Interviewer: The target is peptide-methionine (R)-S-oxide reductase from Panagrolaimidae, possibly one domain of it, with this sequence: MSEAKEIPYEKSALERLGKKDVKEVTDEEWKSVLTPHEYEITRKAGTELPNTGNYNLTFNPGKYTCKCCGTELFVSDAKFRTKCGWPAFGESVGKDLNIIRLPCFKKDYERTEIRCKICDAHLGHVFQEDNTPTGERYCVNSCAIDFKDETPSS

The starting minibinder is: GMSKEEKALAELKKLLEEYKVKMKEAVSSSSDPEEAADEVSDEFNAILKAQGKIVDADDIPDLAQELYQAGNKALAEQ

Modelled complex:
């Protein structure tokens, strides 16, 4: 049963376009393969309303990948329960191996935007959090990520 | 002056301050403070969801995060 080693998951937008290099993808191509909501969030830095997305209460073992390019961003072990209104992680894979942090100046609010390092997709924001071992909370728009469920099926 | 969107955001910011008081009171008076904080957050997040059609959606996370953090502070002061 060697085929059972890879758990199927949704193809990324990059894979659905049949491309391997994010630099070859135009904004129109992103728009054509993403839903309007996914496009608004990931390519135009929109935000989901609280409690409207998937994954808020998902804690199955697995990996969370970029909706656009498929790169690994978070693992389930870093996900924690919170009522902030979005999926929340205490750390990223490899301590931001695939995440870029950018200052975000929205009027007087101090925020740190997080984006996928590979394809520049907007993911959400990172905040200070006293209730995690890292002192941080990554709040991620649900539609900016896909979940690869690795729950054992035997 | 203010635009429709700016007025709506100002109203939500005013409501947020009222909810911070509600949060502190709920946490301090409840036999289950963590559940109380969750309920207050869920109530405000429902208001934000209903009103988010009027304001810039990018402003909504800040309001939700402020109340969530106020709840964490209230819980720590128990």
């Amino acid at each position: 049963m060697s085929e059972a080693k890879e758990i199927p998951y949704e193809k990324s937008a990059l894979e659905r376009l049949g491309k391997k290099d994010v630099k070859e993808v135009t904004d129109e191509e992103w728009k054509s393969v993403l839903t309007p909501h996914e496009y608004e969030i990931t390519r135009k830095a929109g935000t989901e309303l609280p409690n409207t997305g998937n994954y808020n209460l998902t804690f199955n073992p697995g990996k969370y990948t970029c909706k656009c390019c498929g790169t690994e961003l978070f693992v389930s072990d870093a996900k924690f329960r919170t009522k902030c209104g979005w999926p929340a992680f205490g750390e990223s894979v490899g301590k931001d191996l695939n995440i870029i942090r950018l200052p975000c100046f929205k009027k007087d609010y101090e925020r740190t935007e997080i984006r996928c390092k590979i394809c520049d997709a907007h993911l959400g924001h990172v905040f200070q959090e006293d209730n995690t071992p890292t002192g941080e909370r990554y709040c991620v728009n649900s539609c900016a990520i896909d979940f690869k469920d690795e729950t054992p099926s035997s | 002056g203010m635009s429709k969107e700016e007025k709506a955001l100002a109203e939500l910011k005013k409501l947020l301050e009222e909810y911070k008081v509600k949060m502190k009171e709920a946490v301090s008076s409840s036999s289950d403070p963590e559940e109380a904080a969750d309920e207050v957050s869920d109530e405000f997040n429902a208001i934000l969801k209903a009103q988010g059609k009027i304001v810039d959606a990018d402003d909504i996370p800040d309001l939700a995060q402020e109340l969530y953090q106020a709840g964490n502070k209230a819980l720590a002061e128990q």

Designer: All the structures and binding outcomes here are computed predictions, and none has been measured.

Interviewer: What happens with Q65M, on the binder's third helix?

Designer: Predicted binding is weaker. Q65 rests against target F127 and hydrogen-bonds to target R137, whereas the mutant has no reliably placed complex. Methionine has a similar reach but lacks the amide, so the polar link probably matters. The starting design remains the parent, the best so far, on which each mutant is built.

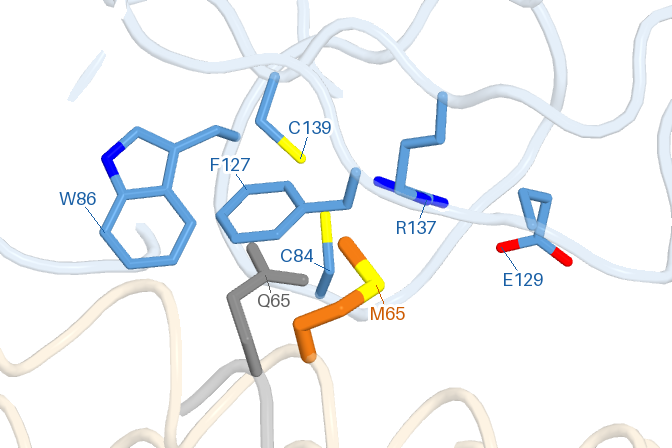
Q65M near target F127 and R137, with the old side chain gray, the new one orange and target residues blue. In every panel, a dashed line is a polar contact in that particular model; a bond that most other predictions lack is treated as absent in the text.

Interviewer: And D58F, earlier in that helix?

Designer: It is predicted to destabilize the complex. D58 forms salt bridges with target K106 and R111, hydrogen-bonds to target T47, and also bonds to R111 through its backbone. The mutant's docking is uncertain, but a neutral ring seems a poor substitute for a carboxylate among positive charges.

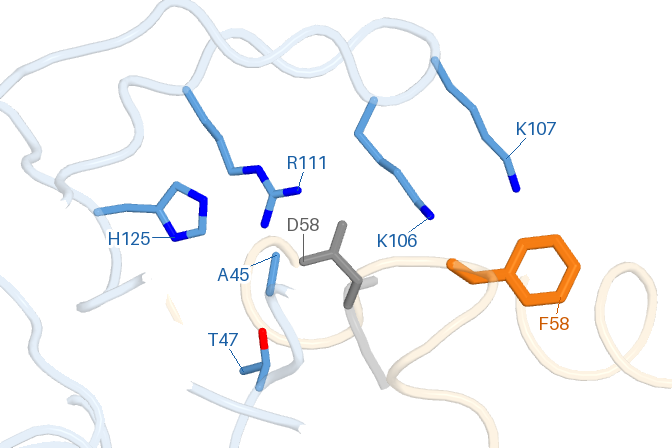
D58F laid onto the parent's pose, near target T47, K106 and R111.

Interviewer: What about its neighbor, with D59S?

Designer: Predicted binding is about the same. D59 only grazes target K106, and serine makes no consistent contact. Binder A64 gains packing against target P50, while binder D58 loses its salt bridge to target R111. Position 59 appears to contribute little here, and the parent stays.

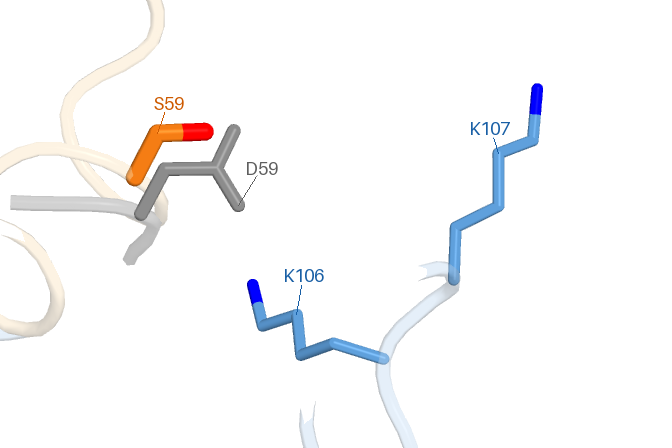
D59S beside target K106 and K107.

Interviewer: How does L48A+I60L+A64P fare?

Designer: Predicted binding is much weaker. In the parent, binder L48 lies against target P50, I60 against target L49 and P50, and A64 against target W86. The mutant cannot be placed with confidence. The edits all alter nonpolar contacts, and a proline inside helix 3 could distort it, but their effects cannot be separated.

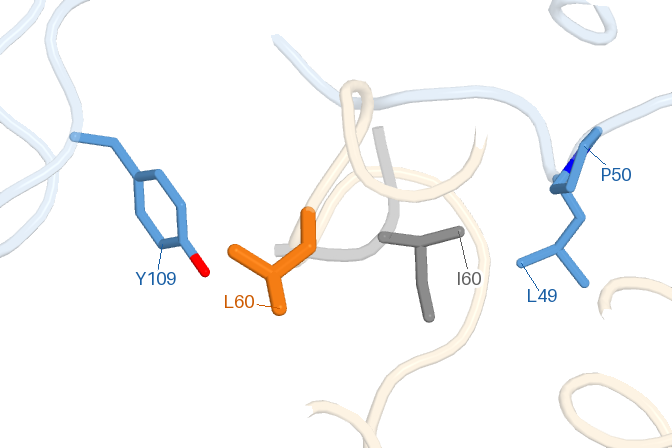
I60L laid onto the parent's pose, near target L49 and P50.

Interviewer: What does D62L do?

Designer: It leaves predicted binding essentially unchanged. D62 touches target Y109 and R111 and forms a salt bridge with the latter. Leucine keeps the packing and adds target K107, which also picks up a salt bridge from binder D56 and contact from binder D59. Both D62 and D58 lose their salt bridges to R111, so gains and losses may cancel. The edit is not kept.

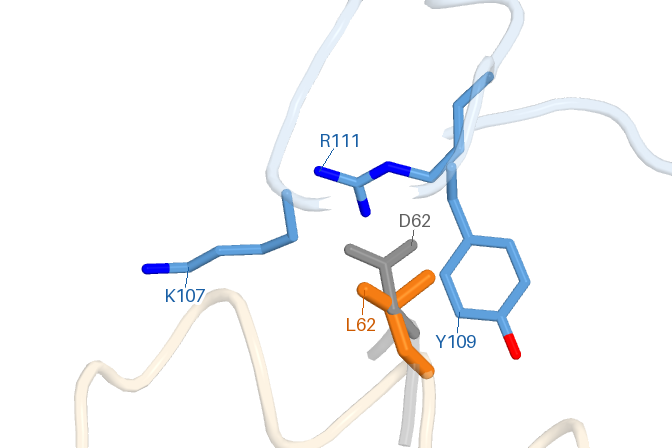
D62L among target K107, Y109 and R111.

Interviewer: And D62E, at the same position?

Designer: Again, predicted binding hardly moves. The longer acid still touches target Y109 but no longer pairs with target R111. Together with leucine, this suggests that the salt bridge from position 62 is dispensable. The parent is still the starting design.

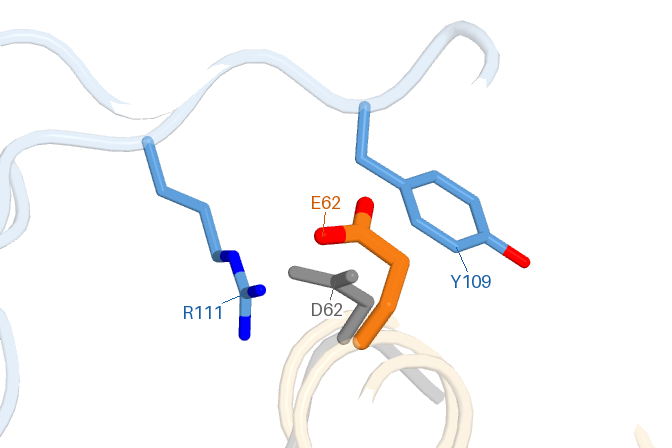
D62E with target Y109 and R111.

Interviewer: What comes of K49A, on helix 2?

Designer: Predicted binding is stronger. Binder K49 lies against target T52, while alanine only brushes the target's L49, P50 and T52. Binder D42 gains packing against target K83, and binder N72 loses its hydrogen bond to target E129. These shifts don't clearly explain the gain, though a long, charged side chain may be awkward beside this loop. K49A becomes the parent.

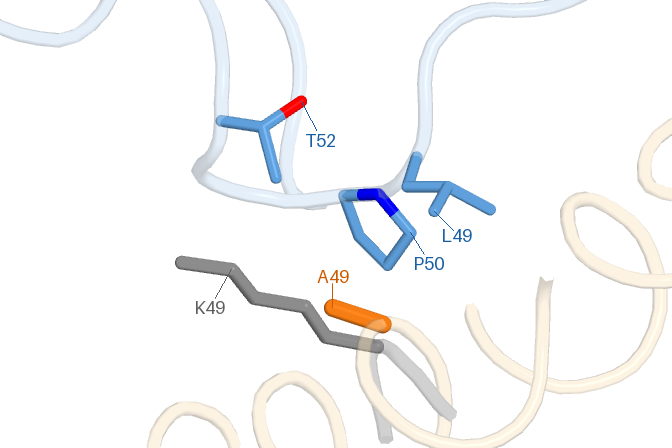
Binder edit K49A facing target L49, P50 and T52.

Interviewer: On that parent, what is the effect of D58I?

Designer: The edit is predicted to destabilize the complex. Isoleucine retains packing against target K106 but gives up the salt bridges to K106 and R111 and the hydrogen bonds to target T47 and R111. Binder I60 and A64 gain contact with target L49 and P50, respectively, apparently without making up the loss. As with phenylalanine, the likely problem is a hydrophobic group at a site suited to an acid.

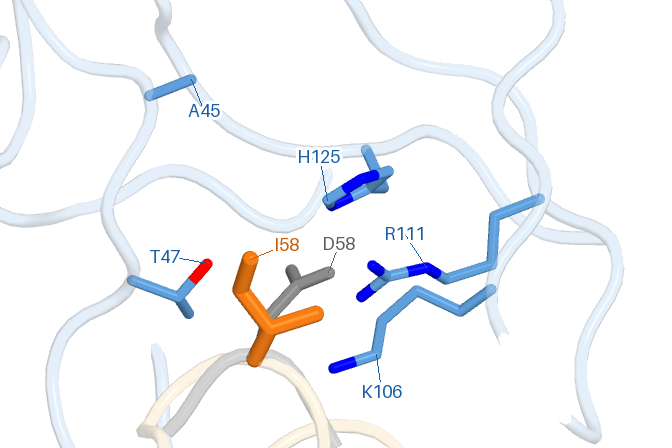
D58I near target T47, K106 and R111.

Interviewer: What about E66L, further along helix 3?

Designer: Predicted binding weakens. In this parent, E66 lies against target Y109 and hydrogen-bonds to it, whereas leucine has no lasting contact with the target. Its side chain cannot make that bond, which plausibly accounts for the drop.

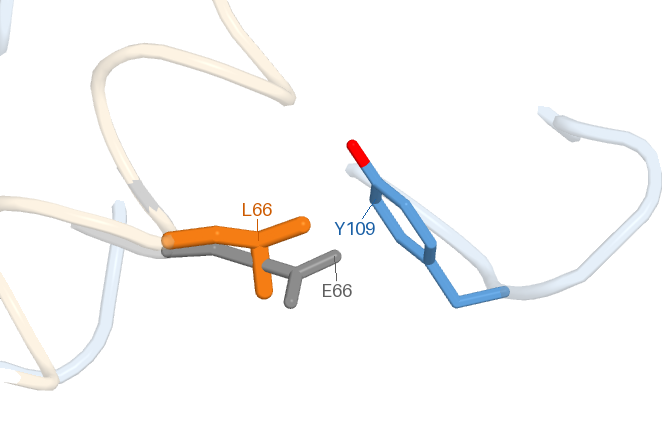
E66L beside target Y109.

Interviewer: How does D42G+A49G+E66Q turn out?

Designer: The combination is predicted to destabilize the complex greatly, and no dependable pose emerges. In the parent, D42 forms a salt bridge with target K83, A49 skims the loop around target P50, and E66 bonds to target Y109. Glycines could loosen helix 2, and the K83 pairing loses its acid, but no single edit can be blamed.

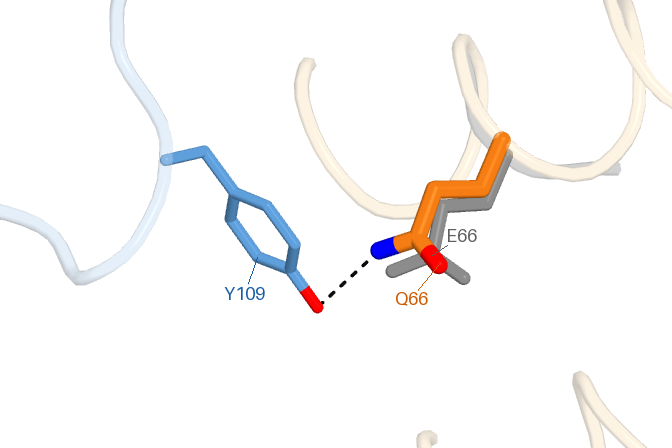
E66Q beside target Y109.

Interviewer: Back at position 65, what does Q65W give?

Designer: Much weaker predicted binding, with the docking unresolved. Glutamine fits against target F127 while bonding to target R137. Neither tryptophan nor methionine offers its amide oxygen as an acceptor, and the bulky indole may also crowd the site.

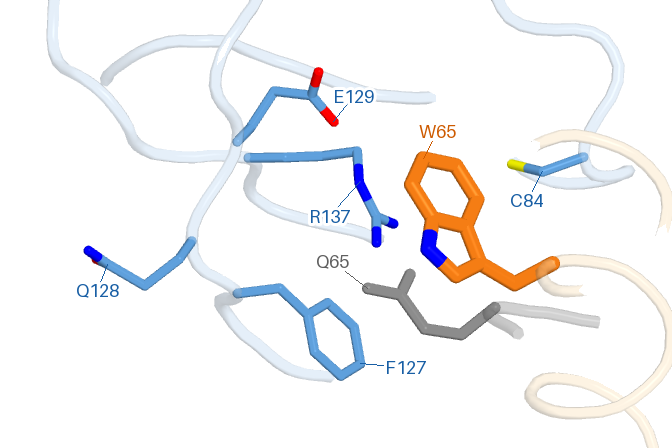
Q65W near target F127, E129 and R137.

Interviewer: And D59E?

Designer: Predicted binding is weaker. In the current parent, D59 forms a salt bridge with target K106, and glutamate keeps it while adding packing. Elsewhere, binder D58 loses its hydrogen bond to target T47, E66 its bond to target Y109, and D42 its packing against target K83. Since the shorter serine is tolerated in the starting design, the extra length may be nudging the binder out of position.

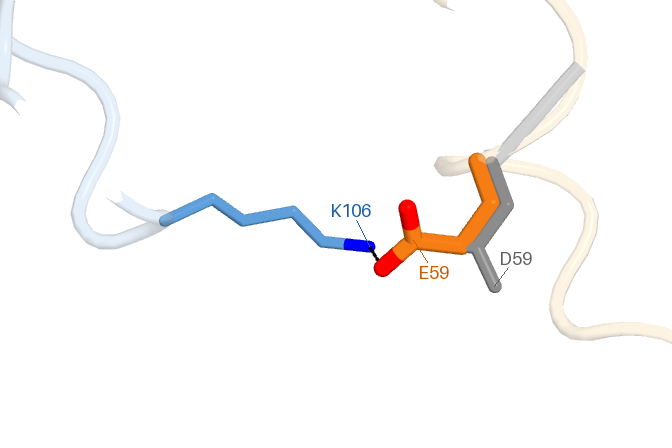
D59E next to target K106.

Interviewer: What is the result of D42T+E66Y+Y68K?

Designer: Predicted binding falls sharply, and the mutant has no trustworthy placement. Besides altering the binder's partners for target K83 and Y109, it removes Y68, which hydrogen-bonds to target T82 and E129 and lies against those residues, C84 and R137. Lysine would struggle to copy that mix of ring and hydroxyl, although the other edits may share responsibility.

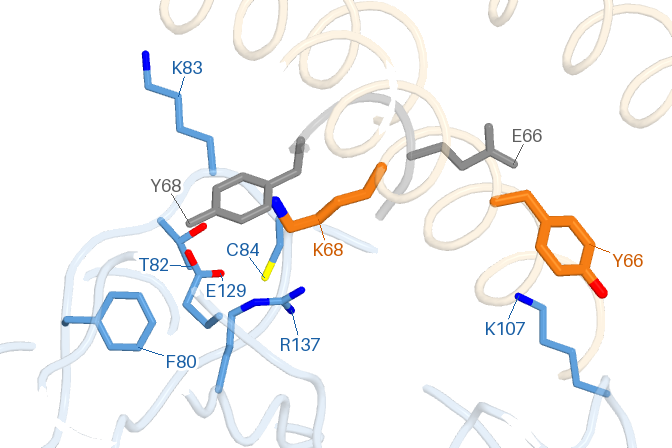
Y68K and E66Y, with target residues including T82, C84, K107, E129 and R137.

Interviewer: What about K13H, on helix 1?

Designer: There is no appreciable change in predicted binding. K13 forms a salt bridge with target D108, and histidine makes no persistent contact. That pairing seems to be worth little, perhaps because exposed charges are already well served by water. K49A remains the only edit carried forward.

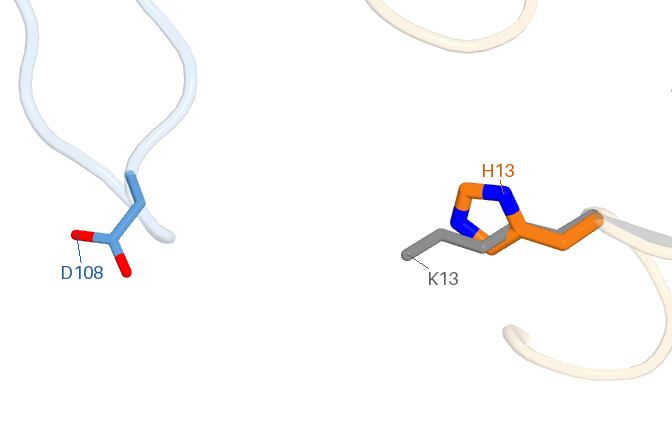
K13H near target D108.

Interviewer: And D56N, in the loop before helix 3?

Designer: It is predicted to destabilize the complex, and the pose becomes uncertain. D56 has no regular target contact in the parent, so the contacts don't explain this. Its charge might help position the start of the helix or complement nearby target lysines, but that is conjecture.

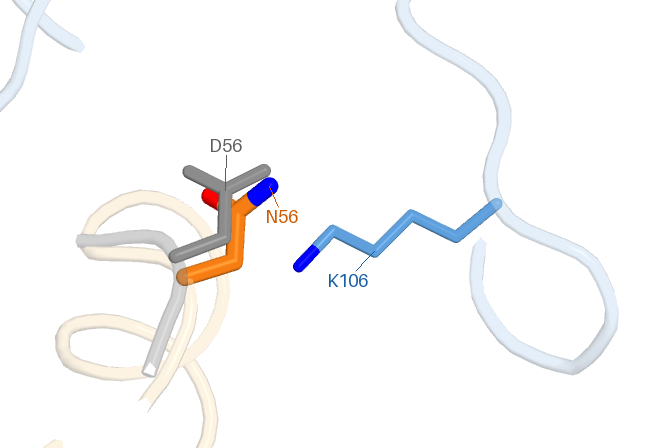
D56N with target K106.

Interviewer: What happens one residue along, with A57V?

Designer: Predicted binding is far weaker. A57 sits just within reach of target T47 and L49, and the valine mutant yields no convincing arrangement. There may be too little room for a branched side chain, and valine is also less comfortable in a helix than alanine.

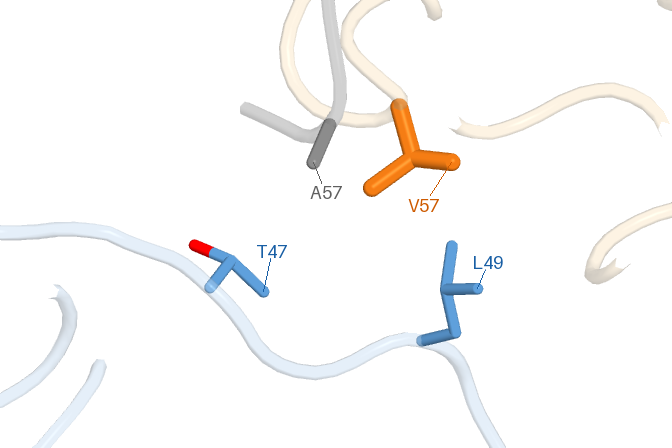
A57V facing target T47 and L49.

Interviewer: How does D58Y+P61G+D62T do?

Designer: It is predicted to destabilize the complex severely, leaving the binder's position in doubt. The edits remove the acids that pair with target K106 and R111, along with the proline that rests on target T47 and W86. The single edits at 58 make D58Y a suspect, but this mutant cannot apportion the loss.

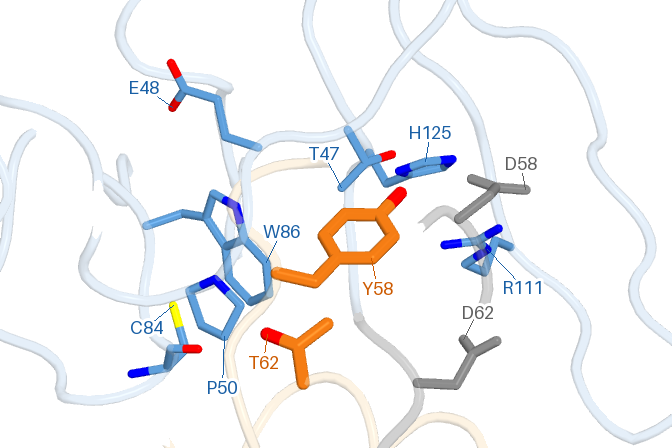
D58Y and D62T laid onto the parent's pose, near target T47, W86 and R111.

Interviewer: What does P61F do?

Designer: Predicted binding is much stronger. Proline touches target T47 and W86, and phenylalanine keeps both while reaching target H125, F127 and C139 on the strands. The ring appears to fill an aromatic-lined hollow that proline leaves largely empty.

Binder A49, A57 and I60 also gain packing against target P50, T47 and L49, respectively. Binder D38 loses a salt bridge to target R81, L48 its contact with target P50, and D58 its backbone bond to target R111, but burying the ring presumably outweighs those losses. The parent is now K49A+P61F.

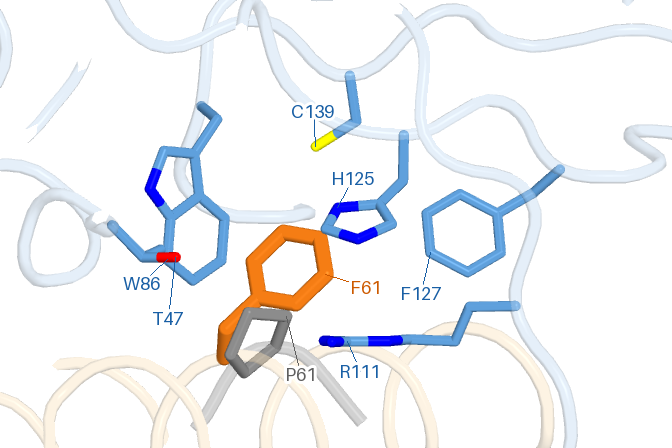
P61F among target T47, W86, R111, H125, F127 and C139.

Interviewer: And Y19F+E34K+S41L?

Designer: Together they are predicted to stabilize the complex. Binder positions 19 and 34 have no sustained target contact before or after. On helix 2, S41 scarcely reaches target K83, while leucine packs against it, plausibly along the lysine's hydrocarbon stem. That is the visible change at the interface, but without a single-edit mutant S41L cannot take the credit. All three edits are kept.

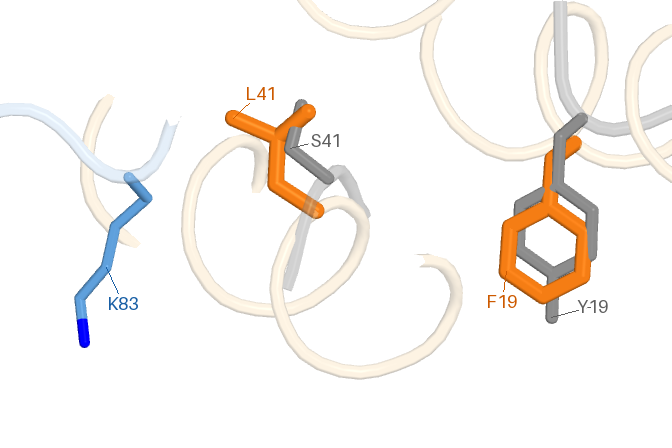
S41L and Y19F, shown with target K83.

Interviewer: Which design comes out best overall?

Designer: Y19F+E34K+S41L+K49A+P61F, which has a confidently modelled interface and far stronger predicted binding than the start. Its sequence is: GMSKEEKALAELKKLLEEFKVKMKEAVSSSSDPKEAADEVLDEFNAILAAQGKIVDADDIFDLAQELYQAGNKALAEQ

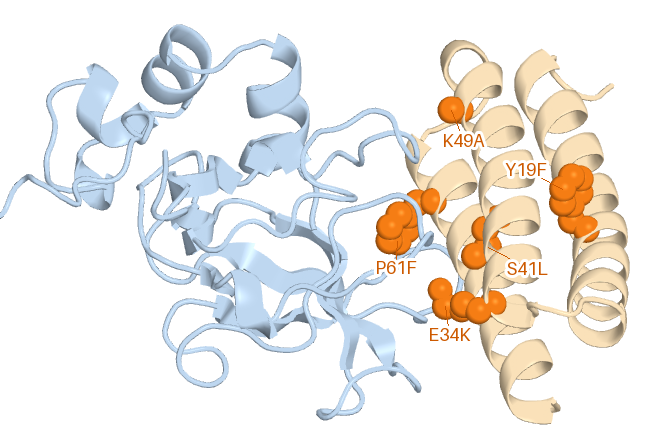
The final complex, with the target pale blue, the binder pale orange and side chains that differ from the start as orange spheres.

Interviewer: So what does this target want from a binder?

Designer: The predictions favor an aromatic ring at binder position 61, seated among target W86, H125, F127 and C139, with polar partners nearby on helix 3. They favor aspartate at 58 for target K106 and R111, and glutamine at 65 for target F127 and R137. Glutamate at 66 does better than leucine, although its bond to target Y109 is not seen in the final design. Binder Y68 bonds to target T82 and E129, and N72 to target E129 and N131, but neither is tested alone.

Nonpolar contacts fill out the modelled interface, with binder A49 and I60 against target P50 and A64 against target W86. Alanine is preferred to lysine at 49. Helix 2 also holds target K83 through D38, L41, the D42 salt bridge and a hydrogen bond from N45 to the target's backbone. Binder positions 13 and 62 tolerate the single edits tried.

The predictions argue against hydrophobic replacements at 58, 65 and 66, valine at 57, asparagine at 56 and a longer acid at 59. Combinations that put glycine or proline into the interface helices also fare poorly, though the cause is not isolated. Added bulk is favored where a hollow can receive it, with the surrounding polar partners left in place.